Designing a minibinder for an EthD domain-containing protein

The target is an EthD domain-containing protein from leotiomyceta, possibly a single domain of it: MAATPSKPITTVVSYPSKDPKTGAPLTFNMEYYLSKHMPLIDKVWGKHNMLRWHIHQFPSPDPVTGEAPPYGVQTTIYWETVEDFKAAMADAGSAVTGKDVERFSNVWPVIWTGEVAGSEERGGVEENMKSFVYGEGGL

The starting binder is: GREEYEALMAEVLRRVDAGEPFTQEDLDRIEEVFAEFQKESPTAMFKLAQENPDARRFLEALARLLAKKLGLSQ

Structure prediction before any mutation:
Amino acid sequence: MAATPSKPITTVVSYPSKDPKTGAPLTFNMEYYLSKHMPLIDKVWGKHNMLRWHIHQFPSPDPVTGEAPPYGVQTTIYWETVEDFKAAMADAGSAVTGKDVERFSNVWPVIWTGEVAGSEERGGVEENMKSFVYGEGGL
Amino acid sequence: GREEYEALMAEVLRRVDAGEPFTQEDLDRIEEVFAEFQKESPTAMFKLAQENPDARRFLEALARLLAKKLGLSQ
Repeated sequence: MAATPSKPITTVVSYPSKDPKTGAPLTFNMEYYLSKHMPLIDKVWGKHNMLRWHIHQFPSPDPVTGEAPPYGVQTTIYWETVEDFKAAMADAGSAVTGKDVERFSNVWPVIWTGEVAGSEERGGVEENMKSFVYGEGGL
Repeated sequence: GREEYEALMAEVLRRVDAGEPFTQEDLDRIEEVFAEFQKESPTAMFKLAQENPDARRFLEALARLLAKKLGLSQ
């Protein structure tokens, strides 16, 4: 019985390192993002089976290539089903989460959805991959 | 639908610009139309806000009008 629910859906929220319209370099308030914005996200979308999220911060310059990355911050949000994502977007609180972007970023993010095509966990998965459970002490 | 959403956007912006108050019934209707449109076009709010200044202003107005009602004021 492989009656797994429909594949998890992701939304990938990417903040360009420069505003594509103005060329302005990204300024991104990570402290507000983690301490205020993501708790707001949890409050609004947690009831819609948002499974988890994680945030990548891209050093500039890139530690391997020495180049400036095209994105400064990227958040991946995991939803149990596409219907859950649609319900979250239909929640009127999504107007509030959308408006909140201006509080931490001067550049509007690029957002796309994807399906998880595969994953694997091997021995030695870092504890810090699990360490920032949303809702910790409001910073 | 889309036509109803656009009509709502224009009306809300007009009333905000005029300083007209919104009743609880108004807010309930706004929430319903928003939800119906977003079910049909889940990413439309974000895409419209990216490209259209009036859509961005509408998002701002919705956030202010609904945040207190939804317990999301910050």

Every structure and outcome here is a computer's prediction of the interface, and none is a laboratory measurement.

1. Are tyrosine in place of the binder's Phe34, histidine in place of Phe46 and methionine in place of Leu70 together favourable or unfavourable for binding? Unfavourable, by prediction, so the starting design remains the baseline, the best so far. In that design, Phe34 on the binder's second helix rests against the target's Ala90, Ala92 and Ala95. Phe46 on the third helix meets the target's Gly98, Trp108 and Ile111, and Leu70 on the fourth covers the target's Ala92. The variant has no reliable placement on the target. Adding polar groups to these largely nonpolar contacts may be costly, but no single substitution can be blamed.

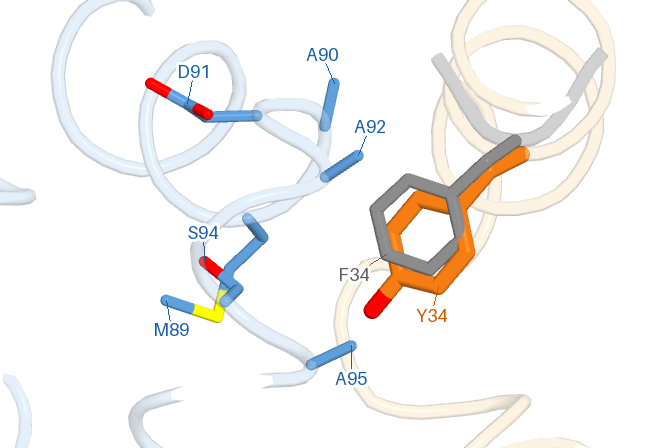
Tyrosine in place of Phe34 near the target's Ala90, Ala92 and Ala95, with the old side chain gray, the new one orange and target residues blue, as in all the close-ups. These views use one predicted model apiece and draw its polar contacts as dashes; the description keeps to bonds found in a majority of the models.

2. If methionine in place of Phe34 and isoleucine in place of Ala63 were adopted, would they be worth keeping? No, predicted binding declines sharply, and both are dropped. Ala63, on the binder's fourth helix, lies against the target's Val96 and Lys99, where a branched side chain may not fit. Methionine, meanwhile, replaces the flat ring over the target's alanines with a flexible chain. Either could be responsible, and the variant's position is too uncertain to show new contacts.

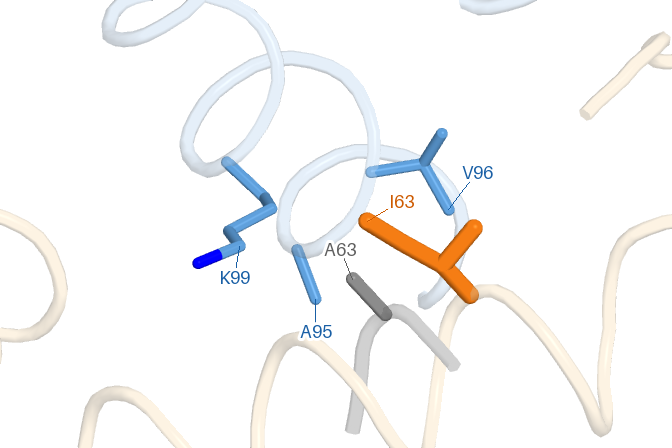
Isoleucine in place of Ala63, with the target's Ala95, Val96 and Lys99.

3. What does tyrosine in place of Phe46 do to the binder's affinity? It raises the predicted affinity, and this variant becomes the baseline. The ring keeps its contacts with the target's Trp108 and Ile111 and trades Gly98 for Pro109. Elsewhere, the binder's Gln50 gains contact with the target's Pro20 but loses a backbone hydrogen bond with Lys21, and the binder's Leu59 reaches the target's Lys99. Contacts from the binder's Gln38 to Ala90 and Met45 to Ser94 lapse. Tyrosine preserves the aromatic surface while extending it by a hydroxyl, which plausibly suits the target's Trp108 and Pro109 loop. No hydrogen bond from that hydroxyl is seen.

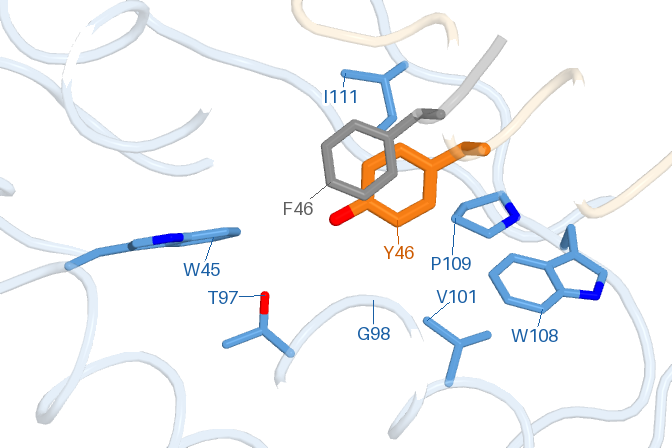
Tyrosine in place of Phe46, with target residues including Gly98, Trp108, Pro109 and Ile111.

4. Would a variant with aspartate in place of Pro42 and valine in place of Leu66 be preferred over the baseline? No, the baseline is predicted to bind far better. Pro42, in the loop between the binder's second and third helices, sits against the target's Phe85 and Met89, while Leu66 on the fourth helix only grazes the target's Ala92. The variant finds no dependable binding position. Aspartate would bring a charge to a hydrophobic patch and loosen the loop, and valine is shorter than leucine and less suited to a helix, so both are plausible causes.

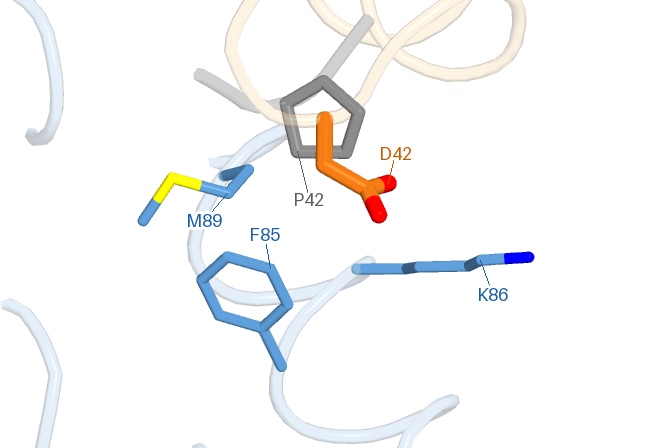
Aspartate in place of Pro42, with the target's Phe85, Lys86 and Met89.

5. With arginine in place of both Lys39 and Lys47, and aspartate in place of Glu60, how well does the binder bind? Probably better than before, according to the prediction, and all three substitutions enter the baseline. Each preserves its charge. Position 39 still just brushes the target's Lys86 and Ala90, and position 47 has no lasting contact. On the fourth helix, Asp60 keeps the packing and salt bridge that glutamate had with the target's Lys99. The binder's Gln38 regains the target's Ala90, and its Leu59 gains Gly98. The fit may be a little snugger, but the credit cannot be divided among the substitutions.

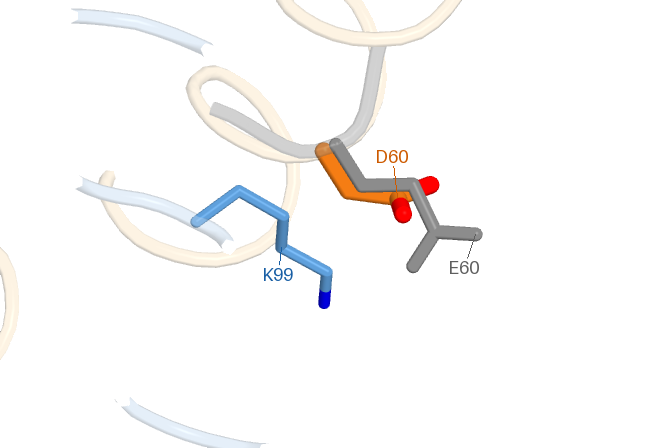
Aspartate in place of Glu60, with the target's Lys99.

6. Is glutamate in place of Arg64 favourable or unfavourable for binding? It is predicted to be strongly unfavourable and is not kept. Arg64, on the binder's fourth helix, has no consistent target contact, and glutamate only skims the target's Lys99. The binder's Arg56 gains a salt bridge with the target's Glu102, but its Asp60 now lies near that same negative charge. The binder's Thr43 loses the target's Ile111, Tyr46 loses Pro109, and Gln50 loses a hydrogen bond to Asp19. Reversing a charge one turn from Asp60 may unsettle the helix or its placement, although that is only an inference.

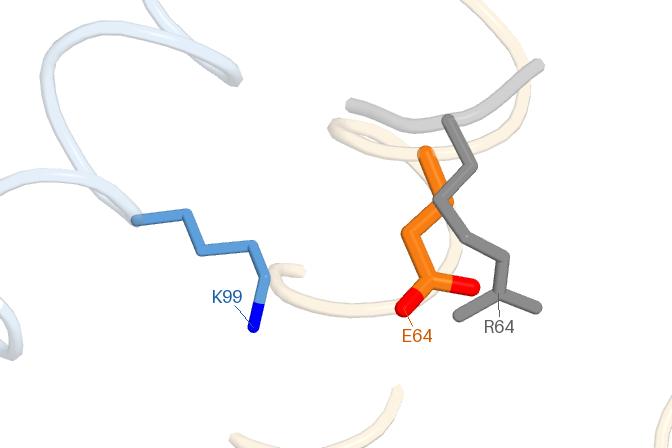
Glutamate in place of Arg64, with the target's Lys99.

7. If serine in place of Gly1 and valine in place of Thr43 were adopted, would they be worth keeping? No, computed binding declines, and the baseline stands. The binder's first residue stays clear of the target either way. Thr43, in the loop after Pro42, touches the target's Phe85 and Ile111, whereas valine holds only Ile111. The binder's Tyr46 moves from the target's Pro109 to Gly98, and its Gln50 loses Asp19 and Pro20. Valine resembles threonine in shape but lacks the hydroxyl, which might help organize the loop. Its effect is not separated from that of serine.

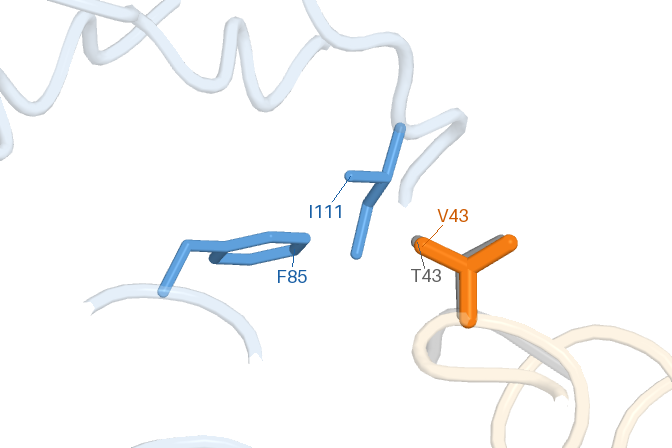
Valine in place of Thr43, with the target's Phe85 and Ile111.

8. What do glutamine in place of Met9, valine in place of Thr43 and glutamate in place of Arg64 do to affinity? They lower the predicted affinity greatly, and the variant is set aside. Neither position 9, on the binder's first helix, nor position 64 holds a target contact before or after. Valine this time retains both the target's Phe85 and Ile111, while the binder's Tyr46 again loses Pro109 and its Gln50 loses Asp19 and Pro20. Glu64 alone caused a large decline, so it is the likeliest cause, and this result says little about the other substitutions.

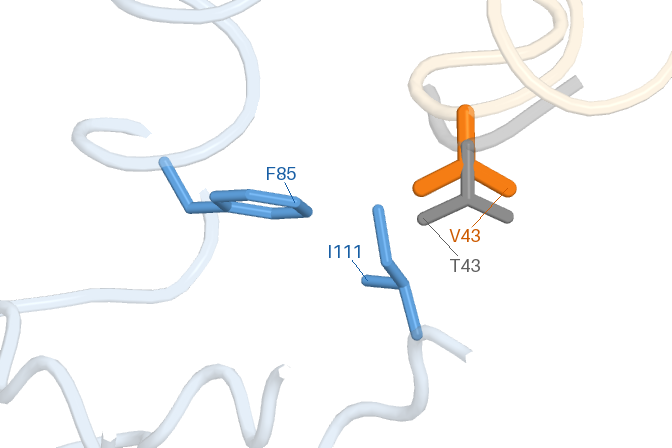
Valine in place of Thr43 in this variant, with the target's Phe85 and Ile111.

9. Would a variant with asparagine in place of Asp54 be preferred for engaging the target? No, the baseline is predicted to bind better and is retained. Neither side chain makes a sustained target contact. The binder's Tyr46 gains the target's Gly98 and its Gln50 loses Pro20, which does little to explain the result. Asp54 lies near the start of the fourth helix, where a negative charge often stabilizes a helix, so the cost may arise within the binder.

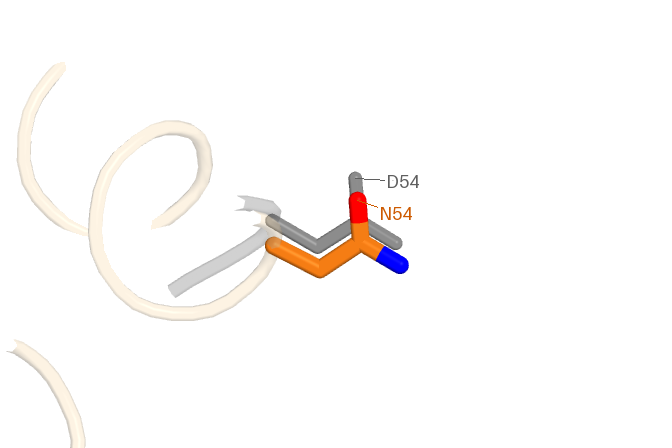
Asparagine in place of Asp54, with no target residue close enough to be drawn.

10. With arginine in place of Ala7, how well does the binder bind? Probably less well than before, by prediction, so alanine stays. This position on the binder's first helix has no regular contact with the target in either form. At the interface, the binder's Tyr46 gains the target's Gly98, its Asp60 comes near Glu102, and its Gln50 loses the hydrogen bond to Asp19. These indirect shifts offer no clear explanation for the decline.

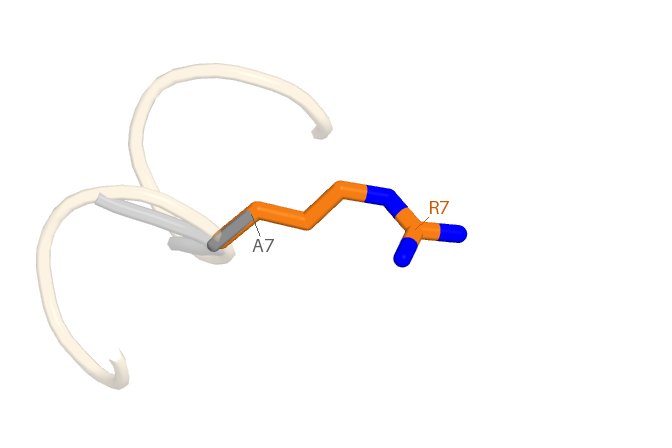
Arginine in place of Ala7, with no target residue near enough to appear.

11. Are glutamine in place of Met9 and valine in place of Ala49 together favourable or unfavourable for binding? Favourable, in the prediction, and the pair joins the baseline. Position 9 remains out of contact. Position 49, on the third helix, lies against the target's Trp108 before and after, and valine offers that ring more nonpolar surface. This is a plausible source of the gain, though valine is never tried alone. The binder's Tyr46 adds the target's Gly98 while keeping Pro109, and its Arg56 forms a salt bridge with Glu102. The improvement comes even though the binder's Asp60 nears Glu102, Gln50 loses Asp19 and Pro20, and Leu59 loses Gly98, so those shifts need not spoil a design.

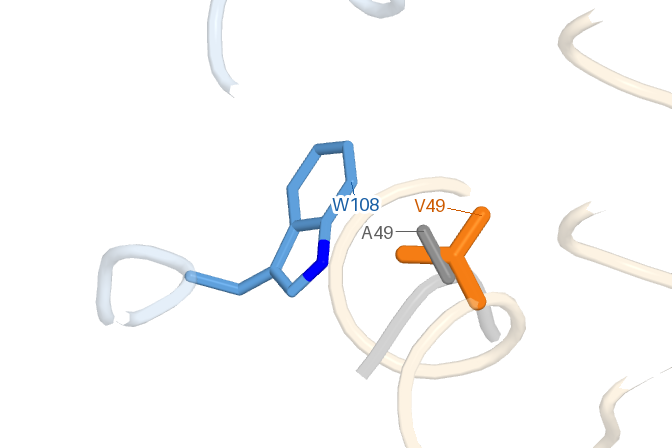
Valine in place of Ala49, with the target's Trp108.

12. If leucine in place of Ala63 were adopted, would it be worth keeping? No, predicted binding falls steeply, and the baseline keeps alanine. Ala63 fits against the target's Lys99, and with leucine the binder can no longer be placed with confidence. This substitution stands alone, and it echoes the second variant, which had isoleucine here. The binder's fourth helix probably runs too close to the target's helix to admit a large side chain at this position.

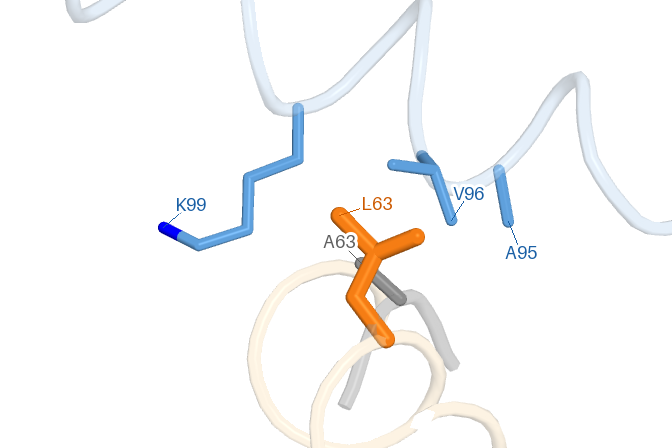
Leucine in place of Ala63, with the variant laid onto the earlier design's pose beside the target's Ala95, Val96 and Lys99.

13. What do alanine in place of Arg39, asparagine in place of Glu51 and glutamine in place of Leu62 do to affinity? They lower the modelled affinity, and none is carried forward. Arg39 leans on the target's Ala90, which the shorter alanine hardly reaches. Positions 51 and 62 keep only glancing contacts with the target's Lys21 and Ala95, respectively. The binder's Phe34 gains the target's Asp91, but its Leu59 loses Trp108. Reduced packing could account for the decline, as could a polar residue at 62 or the loss of a negative charge near the target's Lys21.

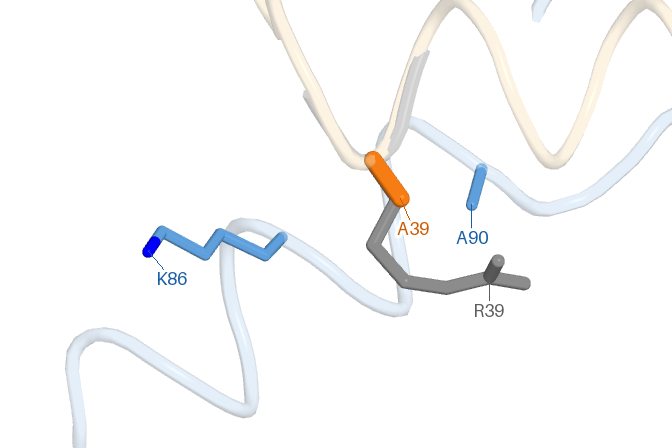
Alanine in place of Arg39, with the target's Lys86 and Ala90.

14. Would a variant with phenylalanine in place of Arg39, isoleucine in place of Pro42 and phenylalanine in place of Ala67 be preferred? No, the baseline is expected to bind much better and stays. There, Arg39 meets the target's Ala90, Pro42 meets Phe85 and Met89, and Ala67 lightly touches Val96. The variant has no trustworthy bound arrangement. The added bulk may crowd the interface. Both variants that replace Pro42, whether with a charged or a hydrophobic residue, fare poorly, which hints that proline's shape matters, though each carries other substitutions.

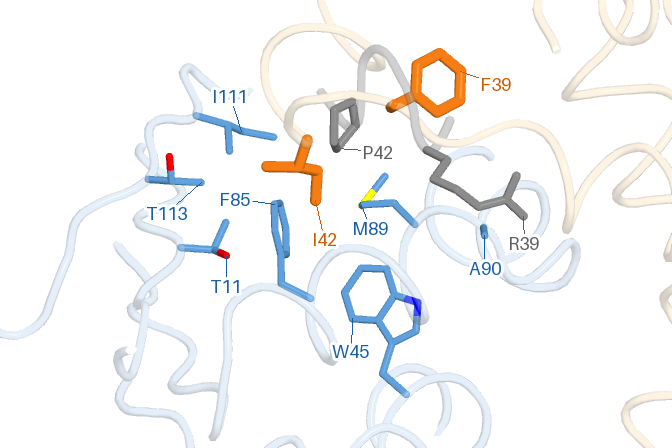
Isoleucine in place of Pro42 and phenylalanine in place of Arg39, with target residues including Phe85, Met89 and Ala90.

15. With glutamate in place of Gln24, how well does the binder bind? Probably about as well as before, the prediction suggests, so the baseline is unchanged. Neither residue at this position on the second helix engages the target, and no contacts change elsewhere. Glutamate is close to glutamine in size, and its charge appears to be tolerated away from the interface.

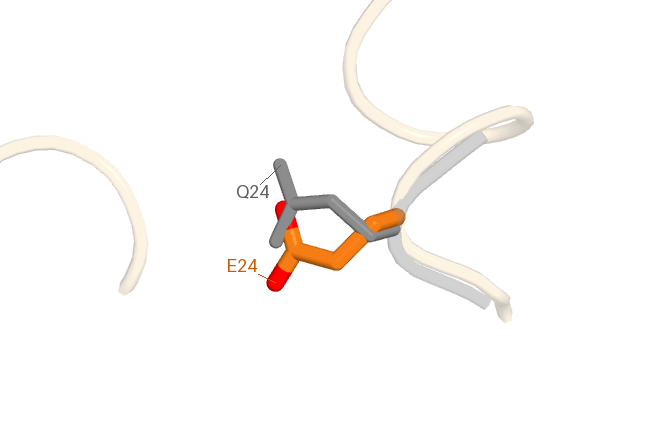
Glutamate in place of Gln24, with no target residue within drawing range.

16. Are arginine in place of Glu32 and glutamate in place of Leu48 together favourable or unfavourable for binding? Neither; they look neutral in the prediction and are not adopted. These positions, on the binder's second and third helices, make no persistent target contact before or after, and the rest of the interface holds. Both side chains probably point away from the target.

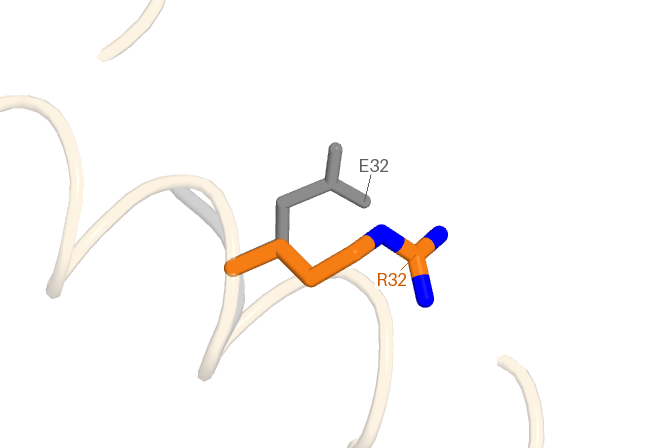
Arginine in place of Glu32, with no target residue close enough to be shown.

The best design overall is the eleventh variant, which carries Gln9, Arg39, Tyr46, Arg47, Val49 and Asp60. It is predicted to bind far better than the starting design, with a confidently modelled interface.

Its sequence is: GREEYEALQAEVLRRVDAGEPFTQEDLDRIEEVFAEFQRESPTAMYRLVQENPDARRFLDALARLLAKKLGLSQ

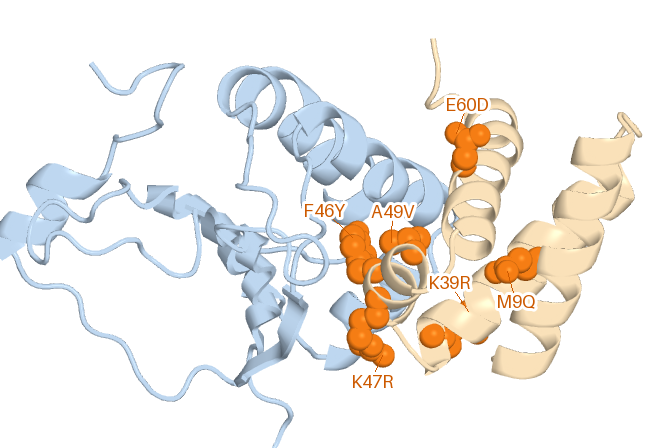
The whole final complex, with the target pale blue, the binder pale orange and the side chains that differ from the start as orange spheres.

What does this target want from a binder? The predictions favour nonpolar packing around the target's Trp108, supplied by the binder's Tyr46, Val49 and Leu59, with Gln50 and Arg56 alongside. Tyrosine at 46 is the one gain traced to a single substitution. The binder's Phe34, Leu66 and Leu70 cover the target's Ala92, and its Leu72 meets Lys43, Val44 and Val96. The binder's Pro42 rests on the target's Phe85 and Met89, Thr43 touches Ile111, and Gln38 hydrogen-bonds to the backbone of Met89. Charges pair up as well, with the binder's Asp60 meeting the target's Lys99 and its Arg56 meeting Glu102.

The predictions also favour a small side chain at binder position 63, and they argue most clearly against leucine there and glutamate at 64. Asp54 and Ala7 fare better than their replacements despite lacking target contacts, while positions 24, 32 and 48 tolerate the charges tried. Replacing Phe34, Pro42 or Thr43 looks risky, although that evidence comes only from combined substitutions.